Interviewer: The target is a YhcG N-terminal domain-containing protein from Enterobacterales, with this sequence: MLSNSIRPQYTIYYLGAKLIQCIREQASSTLDSIDLFDKFRKKTTSKITFVQYMYTLNWLYLLDLIELNENGDIVICF

The starting design is an antibody Fv: VH: QVQLVQSGAEVKKPGASVKVSCKAFGYTTLRLPIHWVRQAPGQGLEWVGWIRPRFGFTNYAQKFQGRVTMTRDTSISTAYMELSRLRSDDTAVYYCAREKEDVKGWAIWGQGTMVTVSS VL: DIQMTQSPSSVSASVGDRVTIACRASESVGSYLNWYQQRPGKAPQLLIYAASTRLSGVPSRFSGSGSGTDFTLTINSLQPEDFATYYCQQDYESSATFGGGTKLEIK

Backbone model:
Amino acid sequence: MLSNSIRPQYTIYYLGAKLIQCIREQASSTLDSIDLFDKFRKKTTSKITFVQYMYTLNWLYLLDLIELNENGDIVICF
Amino acid sequence: QVQLVQSGAEVKKPGASVKVSCKAFGYTTLRLPIHWVRQAPGQGLEWVGWIRPRFGFTNYAQKFQGRVTMTRDTSISTAYMELSRLRSDDTAVYYCAREKEDVKGWAIWGQGTMVTVSS
Amino acid sequence: DIQMTQSPSSVSASVGDRVTIACRASESVGSYLNWYQQRPGKAPQLLIYAASTRLSGVPSRFSGSGSGTDFTLTINSLQPEDFATYYCQQDYESSATFGGGTKLEIK
Repeated sequence: MLSNSIRPQYTIYYLGAKLIQCIREQASSTLDSIDLFDKFRKKTTSKITFVQYMYTLNWLYLLDLIELNENGDIVICF
Repeated sequence: QVQLVQSGAEVKKPGASVKVSCKAFGYTTLRLPIHWVRQAPGQGLEWVGWIRPRFGFTNYAQKFQGRVTMTRDTSISTAYMELSRLRSDDTAVYYCAREKEDVKGWAIWGQGTMVTVSS
Repeated sequence: DIQMTQSPSSVSASVGDRVTIACRASESVGSYLNWYQQRPGKAPQLLIYAASTRLSGVPSRFSGSGSGTDFTLTINSLQPEDFATYYCQQDYESSATFGGGTKLEIK
């Protein structure tokens, strides 16, 4: 886990920006959530937990930048 | 049912530029990338690049970097591909293609635009 | 970029035959693999997406299989309308690349 010197809103903003960078490079309109997590950790750090990733996805969802389809895949909306 | 309609055939001289349009009709979305593919006579399919309409993000095949520009006008549901500094080996049919909602592959293709580059 | 290699480059077959076309990726593409049919003078048409999912309206004689790097398209009981060129295509990476195509000809 990263140190508690990082405020939650900075963590989400930073992780959100990195996740956006990761997914805007995809040719497909959808991506499996586990495949995306693996790509995300490679782009940032392997210390990112799945829970941090899920919070980051939720934030992008609230910004209307992603959606989930019926199969649970991440739909890229930007 | 979504349809993609492309602009008409073009004949160009070497060194010129061409701009092909691809207009979407029917149910459309800003979420799905528009891909451009070309096919020289008797040859296979060659991916040129894509544009994501919402914010205009693009990605081009390395071969076309610096010569291709993809744009869109979301108000008229139209994507454009401009290829500059044309040469004879750019002679091809240029297609636009898109995914269908809930279908991952490119189920929707334009009719193709023949671009002929001759001196 | 991920290179897609198809084999054979052409095949001759008769109506009623079973045909198998192979597609190999230079790196794993998971199940992000699509198959297209192209008849002369026409735009490509999607047959199979996600390696094995048949597009609605595509005859059941078409089937796809594989994952990772090795994929196949199988056509059971070949029909006259199936003589065309077939392409595989990956959409896993930021670029999308096509195989070289397999031309299916009547024997």

How does it sit on the target?

Designer: All structures and outcomes here come from a prediction model, and real binding may differ. Numbering runs sequentially along each chain, not by an antibody scheme.

The antibody surrounds the target loop from Gln26 to Asp32, with heavy-chain His35, Trp50, Arg52 and Glu99 at the center. Heavy-chain Phe55 and Phe57 rest against target Phe78, while the light chain reaches target Asp35 and Lys39 on a helix.

Interviewer: The first mutant combines heavy-chain Arg31 to Tyr with light-chain Tyr92 to Asp, Glu93 to Met and Ser94 to Gln. What happens?

Designer: Heavy-chain Arg31 forms a salt bridge with target Glu67 and touches Cys77. The light-chain residues use their backbones to hydrogen-bond to target Lys39, Ala27 and Glu25, respectively. The mutant is disfavored by the calculation, so the start remains our baseline, the best design so far. No reliable pose emerges, and no single edit can be blamed.

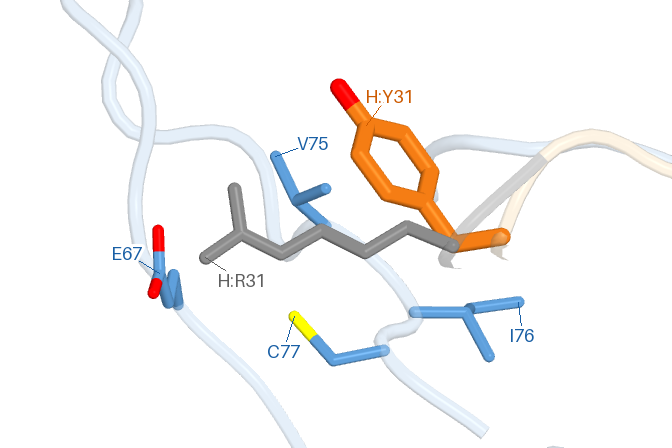
Heavy-chain Arg31 to Tyr near target Glu67, Val75, Ile76 and Cys77, with the old side chain gray, the new orange and the target blue. In every panel, a dashed line is a polar contact in that particular model; the discussion ignores those that don't recur across predictions.

Interviewer: What about heavy-chain Phe55 to Leu?

Designer: The ring lies against target Leu65 and Phe78. Predicted binding is about the same, and the baseline stays. Leucine keeps only the Phe78 contact, suggesting that touching Leu65 adds little.

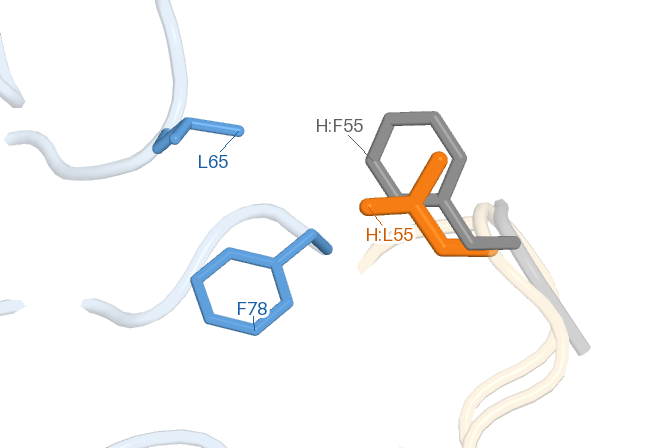
Heavy-chain Phe55 to Leu beside target Leu65 and Phe78.

Interviewer: And heavy-chain Arg31 to Tyr and Glu99 to Ser, with light-chain Tyr32 to Lys and Ala96 to Phe?

Designer: Heavy-chain Arg31 pairs with target Glu67, and heavy-chain Glu99 hydrogen-bonds to target Ser29. Light-chain Tyr32 contacts target Leu31, Asp32 and Asp35, while light-chain Ala96 grazes target Ala27. This mutant underperforms in silico and is dropped. Its placement is too uncertain to show why.

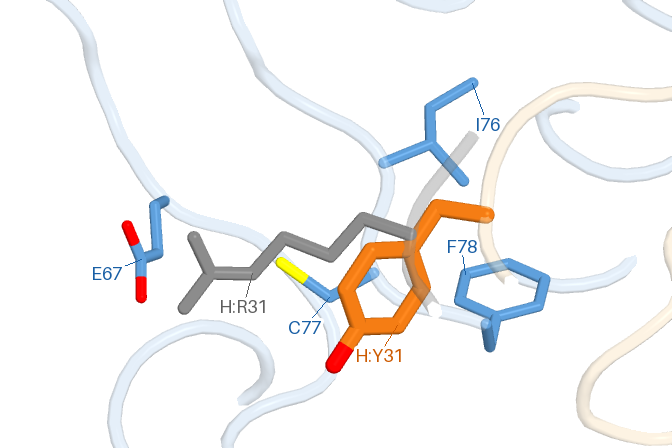
Heavy-chain Arg31 to Tyr with target Glu67, Ile76, Cys77 and Phe78.

Interviewer: How does heavy-chain Trp50 to Lys fare alongside light-chain Asp91 to Ser?

Designer: The tryptophan covers target Glu25, Gln26 and Ala27, and the aspartate touches target Ser28. The mutant is predicted to bind more weakly, so neither edit is kept. Losing a broad aromatic surface could matter, but there is no dependable pose to check.

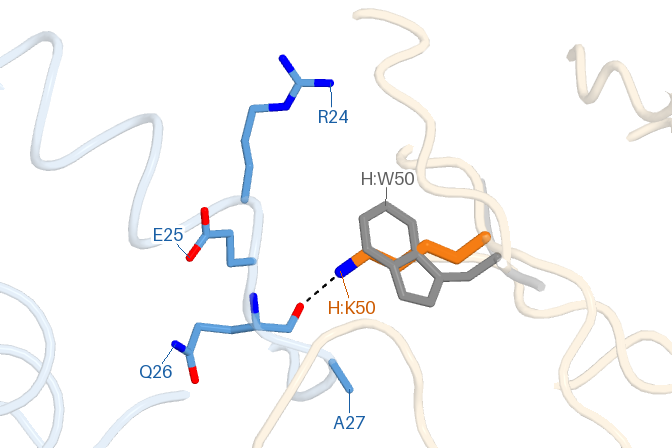
Heavy-chain Trp50 to Lys beside target Arg24 through Ala27.

Interviewer: Take heavy-chain Arg31 to Trp, Glu99 to Ile and Lys104 to His, plus light-chain Ser94 to Leu.

Designer: In that order, the original residues make polar contacts with target Glu67, Ser29, Asp73 and Glu25. The combination is strongly disfavored by the calculation and is set aside. The model cannot place it with confidence. Removing several charged partners at once may be the cost.

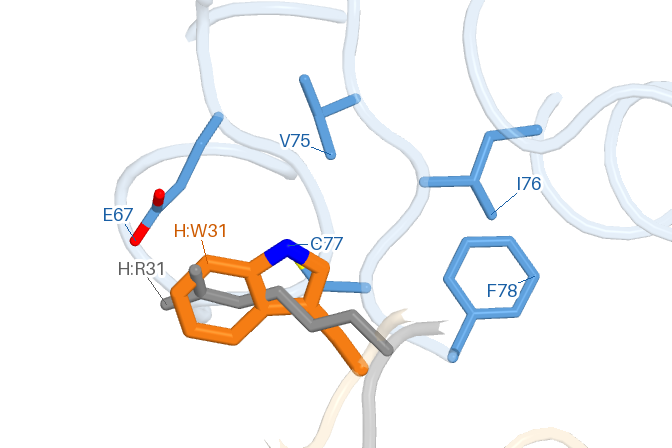
Heavy-chain Arg31 to Trp near target Glu67 and Val75 through Phe78.

Interviewer: What does light-chain Tyr32 to Phe do alone?

Designer: The tyrosine leans on target Leu31 and hydrogen-bonds to target Asp35 and the Asp32 backbone. The edit is predicted to destabilize the complex, so tyrosine stays. The new pose is uncertain, but only the hydroxyl is removed, which suggests that its hydrogen bonding matters.

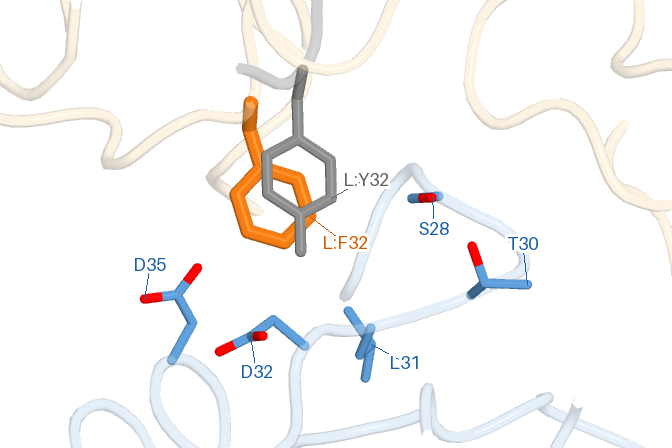
Light-chain Tyr32 to Phe with target Ser28, Thr30, Leu31, Asp32 and Asp35.

Interviewer: And heavy-chain Arg52 to Lys?

Designer: The arginine hydrogen-bonds to the backbone of target Gln26 and Ser28 and lies against target Ile76 and Phe78. This mutant is predicted to bind more tightly and becomes the baseline. Lysine bonds to the target backbone at Ile23, Arg24 and Gln26. Its compact positive tip probably suits the carbonyl oxygens exposed where that helix ends.

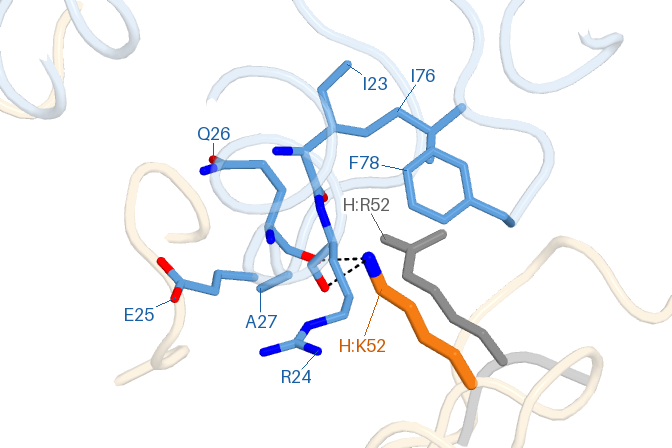
Heavy-chain Arg52 to Lys among target Ile23 through Ala27, Ile76 and Phe78.

Interviewer: What comes of light-chain Gly30 to Ser?

Designer: The glycine has no consistent contact with the target. Serine outperforms it in silico and is carried forward. It hydrogen-bonds to target Asp35, so the likely benefit is a small donor placed within reach of an acidic side chain.

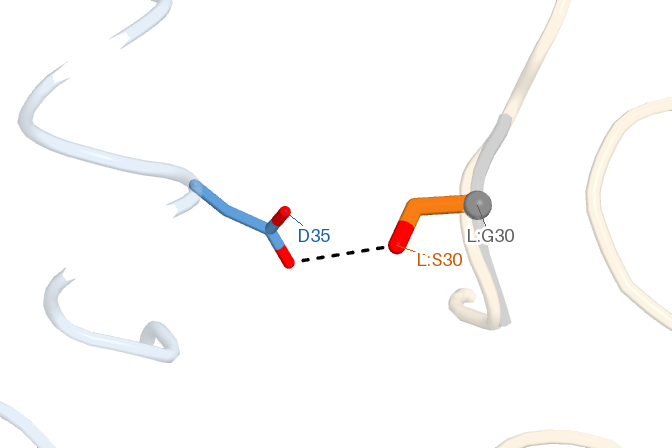
Light-chain Gly30 to Ser beside target Asp35.

Interviewer: Consider heavy-chain Arg31 to Lys, Pro33 to Ala and Asp102 to Asn, with light-chain Ala96 to Val.

Designer: In this baseline, the arginine bonds to the backbone of target Ile76 and touches Cys77. The proline only brushes target Ala27 and Ser29, and the other two lack steady contacts. The mutant is favored by the calculation, and all four edits enter the baseline.

Heavy-chain Lys31 forms a salt bridge with target Glu67, the heavy-chain Ala33 backbone bonds to target Ser29, and heavy-chain Asn102 bonds to target Glu70. Light-chain Val96 just reaches target Ala27. Nearby, heavy-chain His35 gains a bond to the target Ala27 backbone, though some packing on target Glu25 is lost.

Replacing proline frees a backbone NH, and neutralizing the aspartate may ease repulsion from target Glu70. Both are plausible, but neither is isolated.

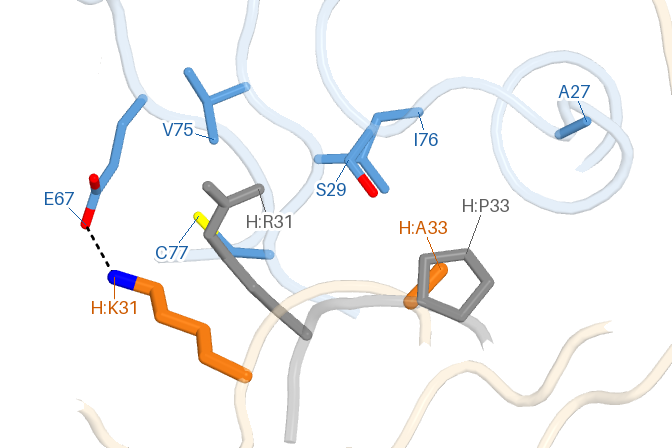
Heavy-chain Arg31 to Lys and Pro33 to Ala with target Ala27, Ser29, Glu67 and Val75 through Cys77.

Interviewer: How about heavy-chain Phe57 to Leu with light-chain Ser95 to Glu?

Designer: The phenylalanine sits against target Arg24 and Phe78, and the serine skims target Ala27. This mutant is predicted to bind far more weakly, leaving the baseline unchanged. Leucine hardly reaches the ring's partners, glutamate finds no lasting contact, and heavy-chain Lys52 loses its bonds to target Ile23 and Gln26. Looser packing may unsettle the area, though either edit could be responsible.

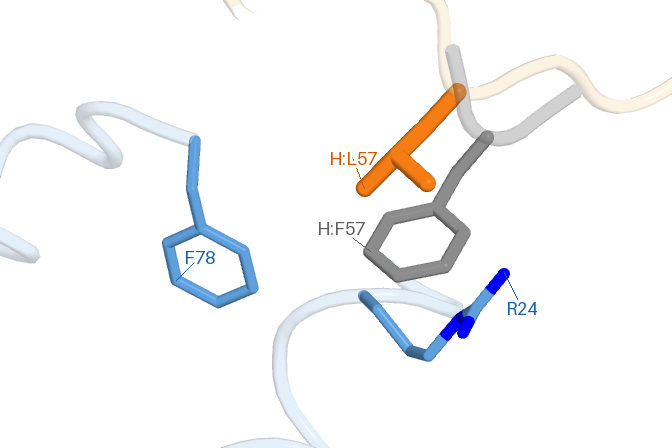
Heavy-chain Phe57 to Leu near target Arg24 and Phe78.

Interviewer: What happens with heavy-chain Glu99 to Arg?

Designer: The glutamate hydrogen-bonds to target Ser28 and Thr30 and to the backbone of Ser29 and Thr30. The edit is predicted to destabilize the complex greatly and is not kept. Arginine still reaches target Ser29 and Thr30, but the Ser28 bond goes, as do the heavy-chain Ala33 bond and Lys31 salt bridge. This loop's hydroxyl and NH groups probably need an acceptor, which arginine's side chain cannot supply.

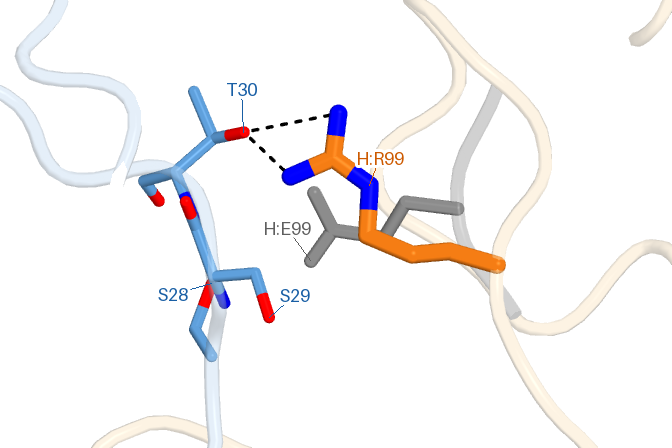
Heavy-chain Glu99 to Arg beside target Ser28, Ser29 and Thr30.

Interviewer: And heavy-chain Leu32 to Tyr together with heavy-chain Lys52 to Arg?

Designer: The leucine touches target Ser29, while the lysine bonds to the target backbone at Ile23, Arg24 and Gln26. The pair is predicted to stabilize the complex and becomes the baseline.

The new tyrosine spans target Ser29 and Val75. Arginine regains its earlier contacts and adds a bond to target Ser29, while light-chain Tyr32 loses its bond to target Asp35. Since lysine was preferred earlier, the new ring may supply the gain, but the altered surroundings could also suit arginine better.

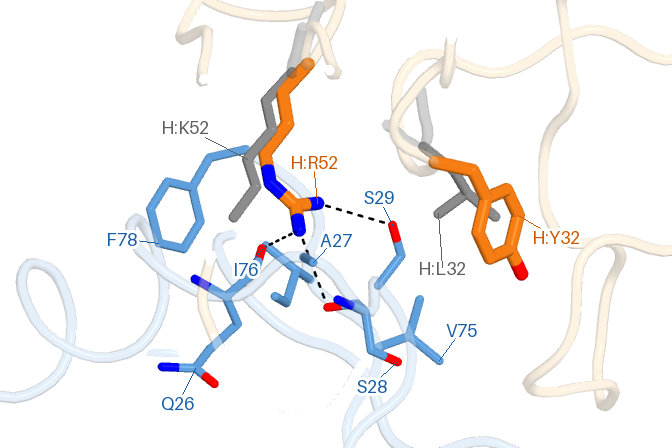
Heavy-chain Lys52 to Arg and Leu32 to Tyr with target Gln26 through Ser29, Val75, Ile76 and Phe78.

Interviewer: What about heavy-chain His35 to Phe?

Designer: The histidine rests on target Ala27 and hydrogen-bonds to its backbone. The mutant underperforms in silico, so histidine stays. Phenylalanine preserves the packing but cannot make that bond, a likely reason for the drop. Light-chain Ser30 also loses its bond to target Asp35, although light-chain Tyr32 regains its own.

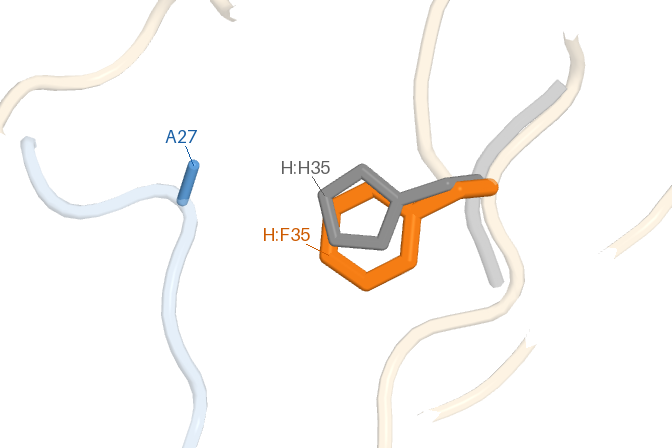
Heavy-chain His35 to Phe beside target Ala27.

Interviewer: How do heavy-chain Arg52 to Trp and Lys104 to Thr fare together?

Designer: The arginine bonds to target Gln26, Ser28 and Ser29. The lysine touches target Thr30 and forms a salt bridge with Asp73. This mutant is heavily disfavored by the calculation, and the baseline holds. Tryptophan lies against target Ser29, Ile76 and Phe78, and threonine against Thr30, but the old polar links are gone. Packing apparently cannot replace them, though each edit's share is unknown.

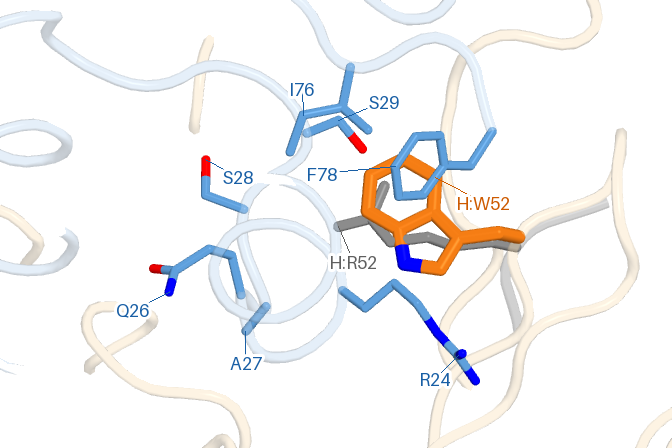
Heavy-chain Arg52 to Trp among target Arg24, Gln26 through Ser29, Ile76 and Phe78.

Interviewer: What does heavy-chain Lys31 to Ala do?

Designer: The lysine pairs with target Glu67 and touches Val75 and Cys77. The calculation finds little difference, so lysine is retained. Alanine keeps only the Cys77 contact, implying that this salt bridge contributes little overall, perhaps because water competes for the charges.

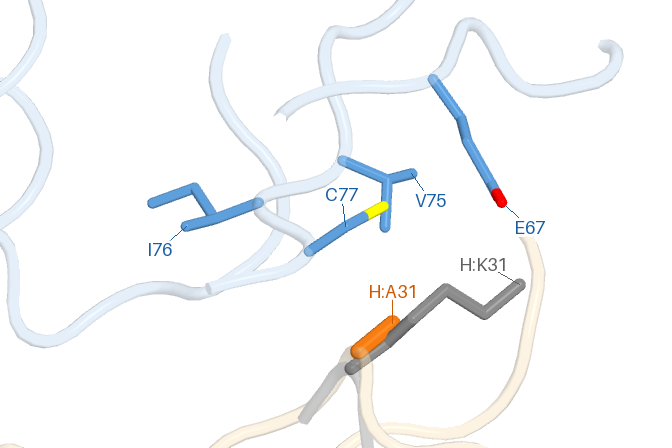
Heavy-chain Lys31 to Ala near target Glu67, Val75, Ile76 and Cys77.

Interviewer: And heavy-chain Phe55 to Tyr?

Designer: The ring now contacts only target Phe78. The mutant performs about equally in silico and is not adopted. Tyrosine holds that contact, while heavy-chain Arg54 loses a bond to the target Asp64 backbone. As with leucine, a side chain that reaches target Phe78 seems sufficient.

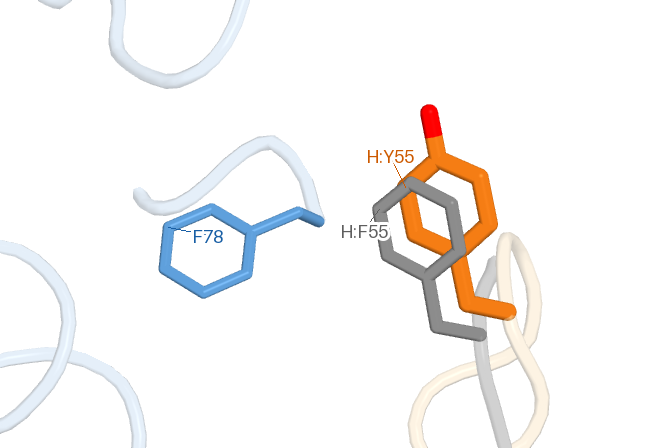
Heavy-chain Phe55 to Tyr beside target Phe78.

Interviewer: Which design comes out best overall?

Designer: The current baseline: VH: QVQLVQSGAEVKKPGASVKVSCKAFGYTTLKYAIHWVRQAPGQGLEWVGWIRPRFGFTNYAQKFQGRVTMTRDTSISTAYMELSRLRSDDTAVYYCAREKENVKGWAIWGQGTMVTVSS VL: DIQMTQSPSSVSASVGDRVTIACRASESVSSYLNWYQQRPGKAPQLLIYAASTRLSGVPSRFSGSGSGTDFTLTINSLQPEDFATYYCQQDYESSVTFGGGTKLEIK

It carries heavy-chain Arg31 to Lys, Leu32 to Tyr, Pro33 to Ala and Asp102 to Asn, plus light-chain Gly30 to Ser and Ala96 to Val. It is predicted to bind far more tightly than the start, with a confidently modelled interface.

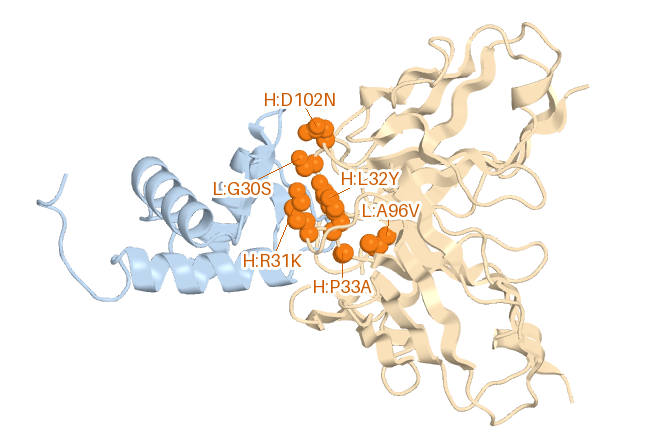
The final complex, with the target pale blue, the binder pale orange and side chains that differ from the start as orange spheres.

Interviewer: So what does this target want from a binder?

Designer: The predictions favor hydrogen-bonding partners for its central loop: an acceptor like Glu at heavy-chain 99, His at heavy-chain 35, and a positive donor, Lys or Arg, at heavy-chain 52. Near target Asp32 and Asp35, they favor the hydroxyls of light-chain Tyr32 and Ser30.

Combined edits give less certain support to several heavy-chain features: aromatic rings at 32, 50 and 57, a free backbone NH at 33, a neutral amide at 102, and Lys104 facing target Asp73. Heavy-chain 55 tolerates Phe, Leu or Tyr, and heavy-chain 31 accepts Lys or Ala.

The predictions argue against reversing the charge at heavy-chain 99, and against trading the polar groups that hold the target loop for rings that merely pack against it.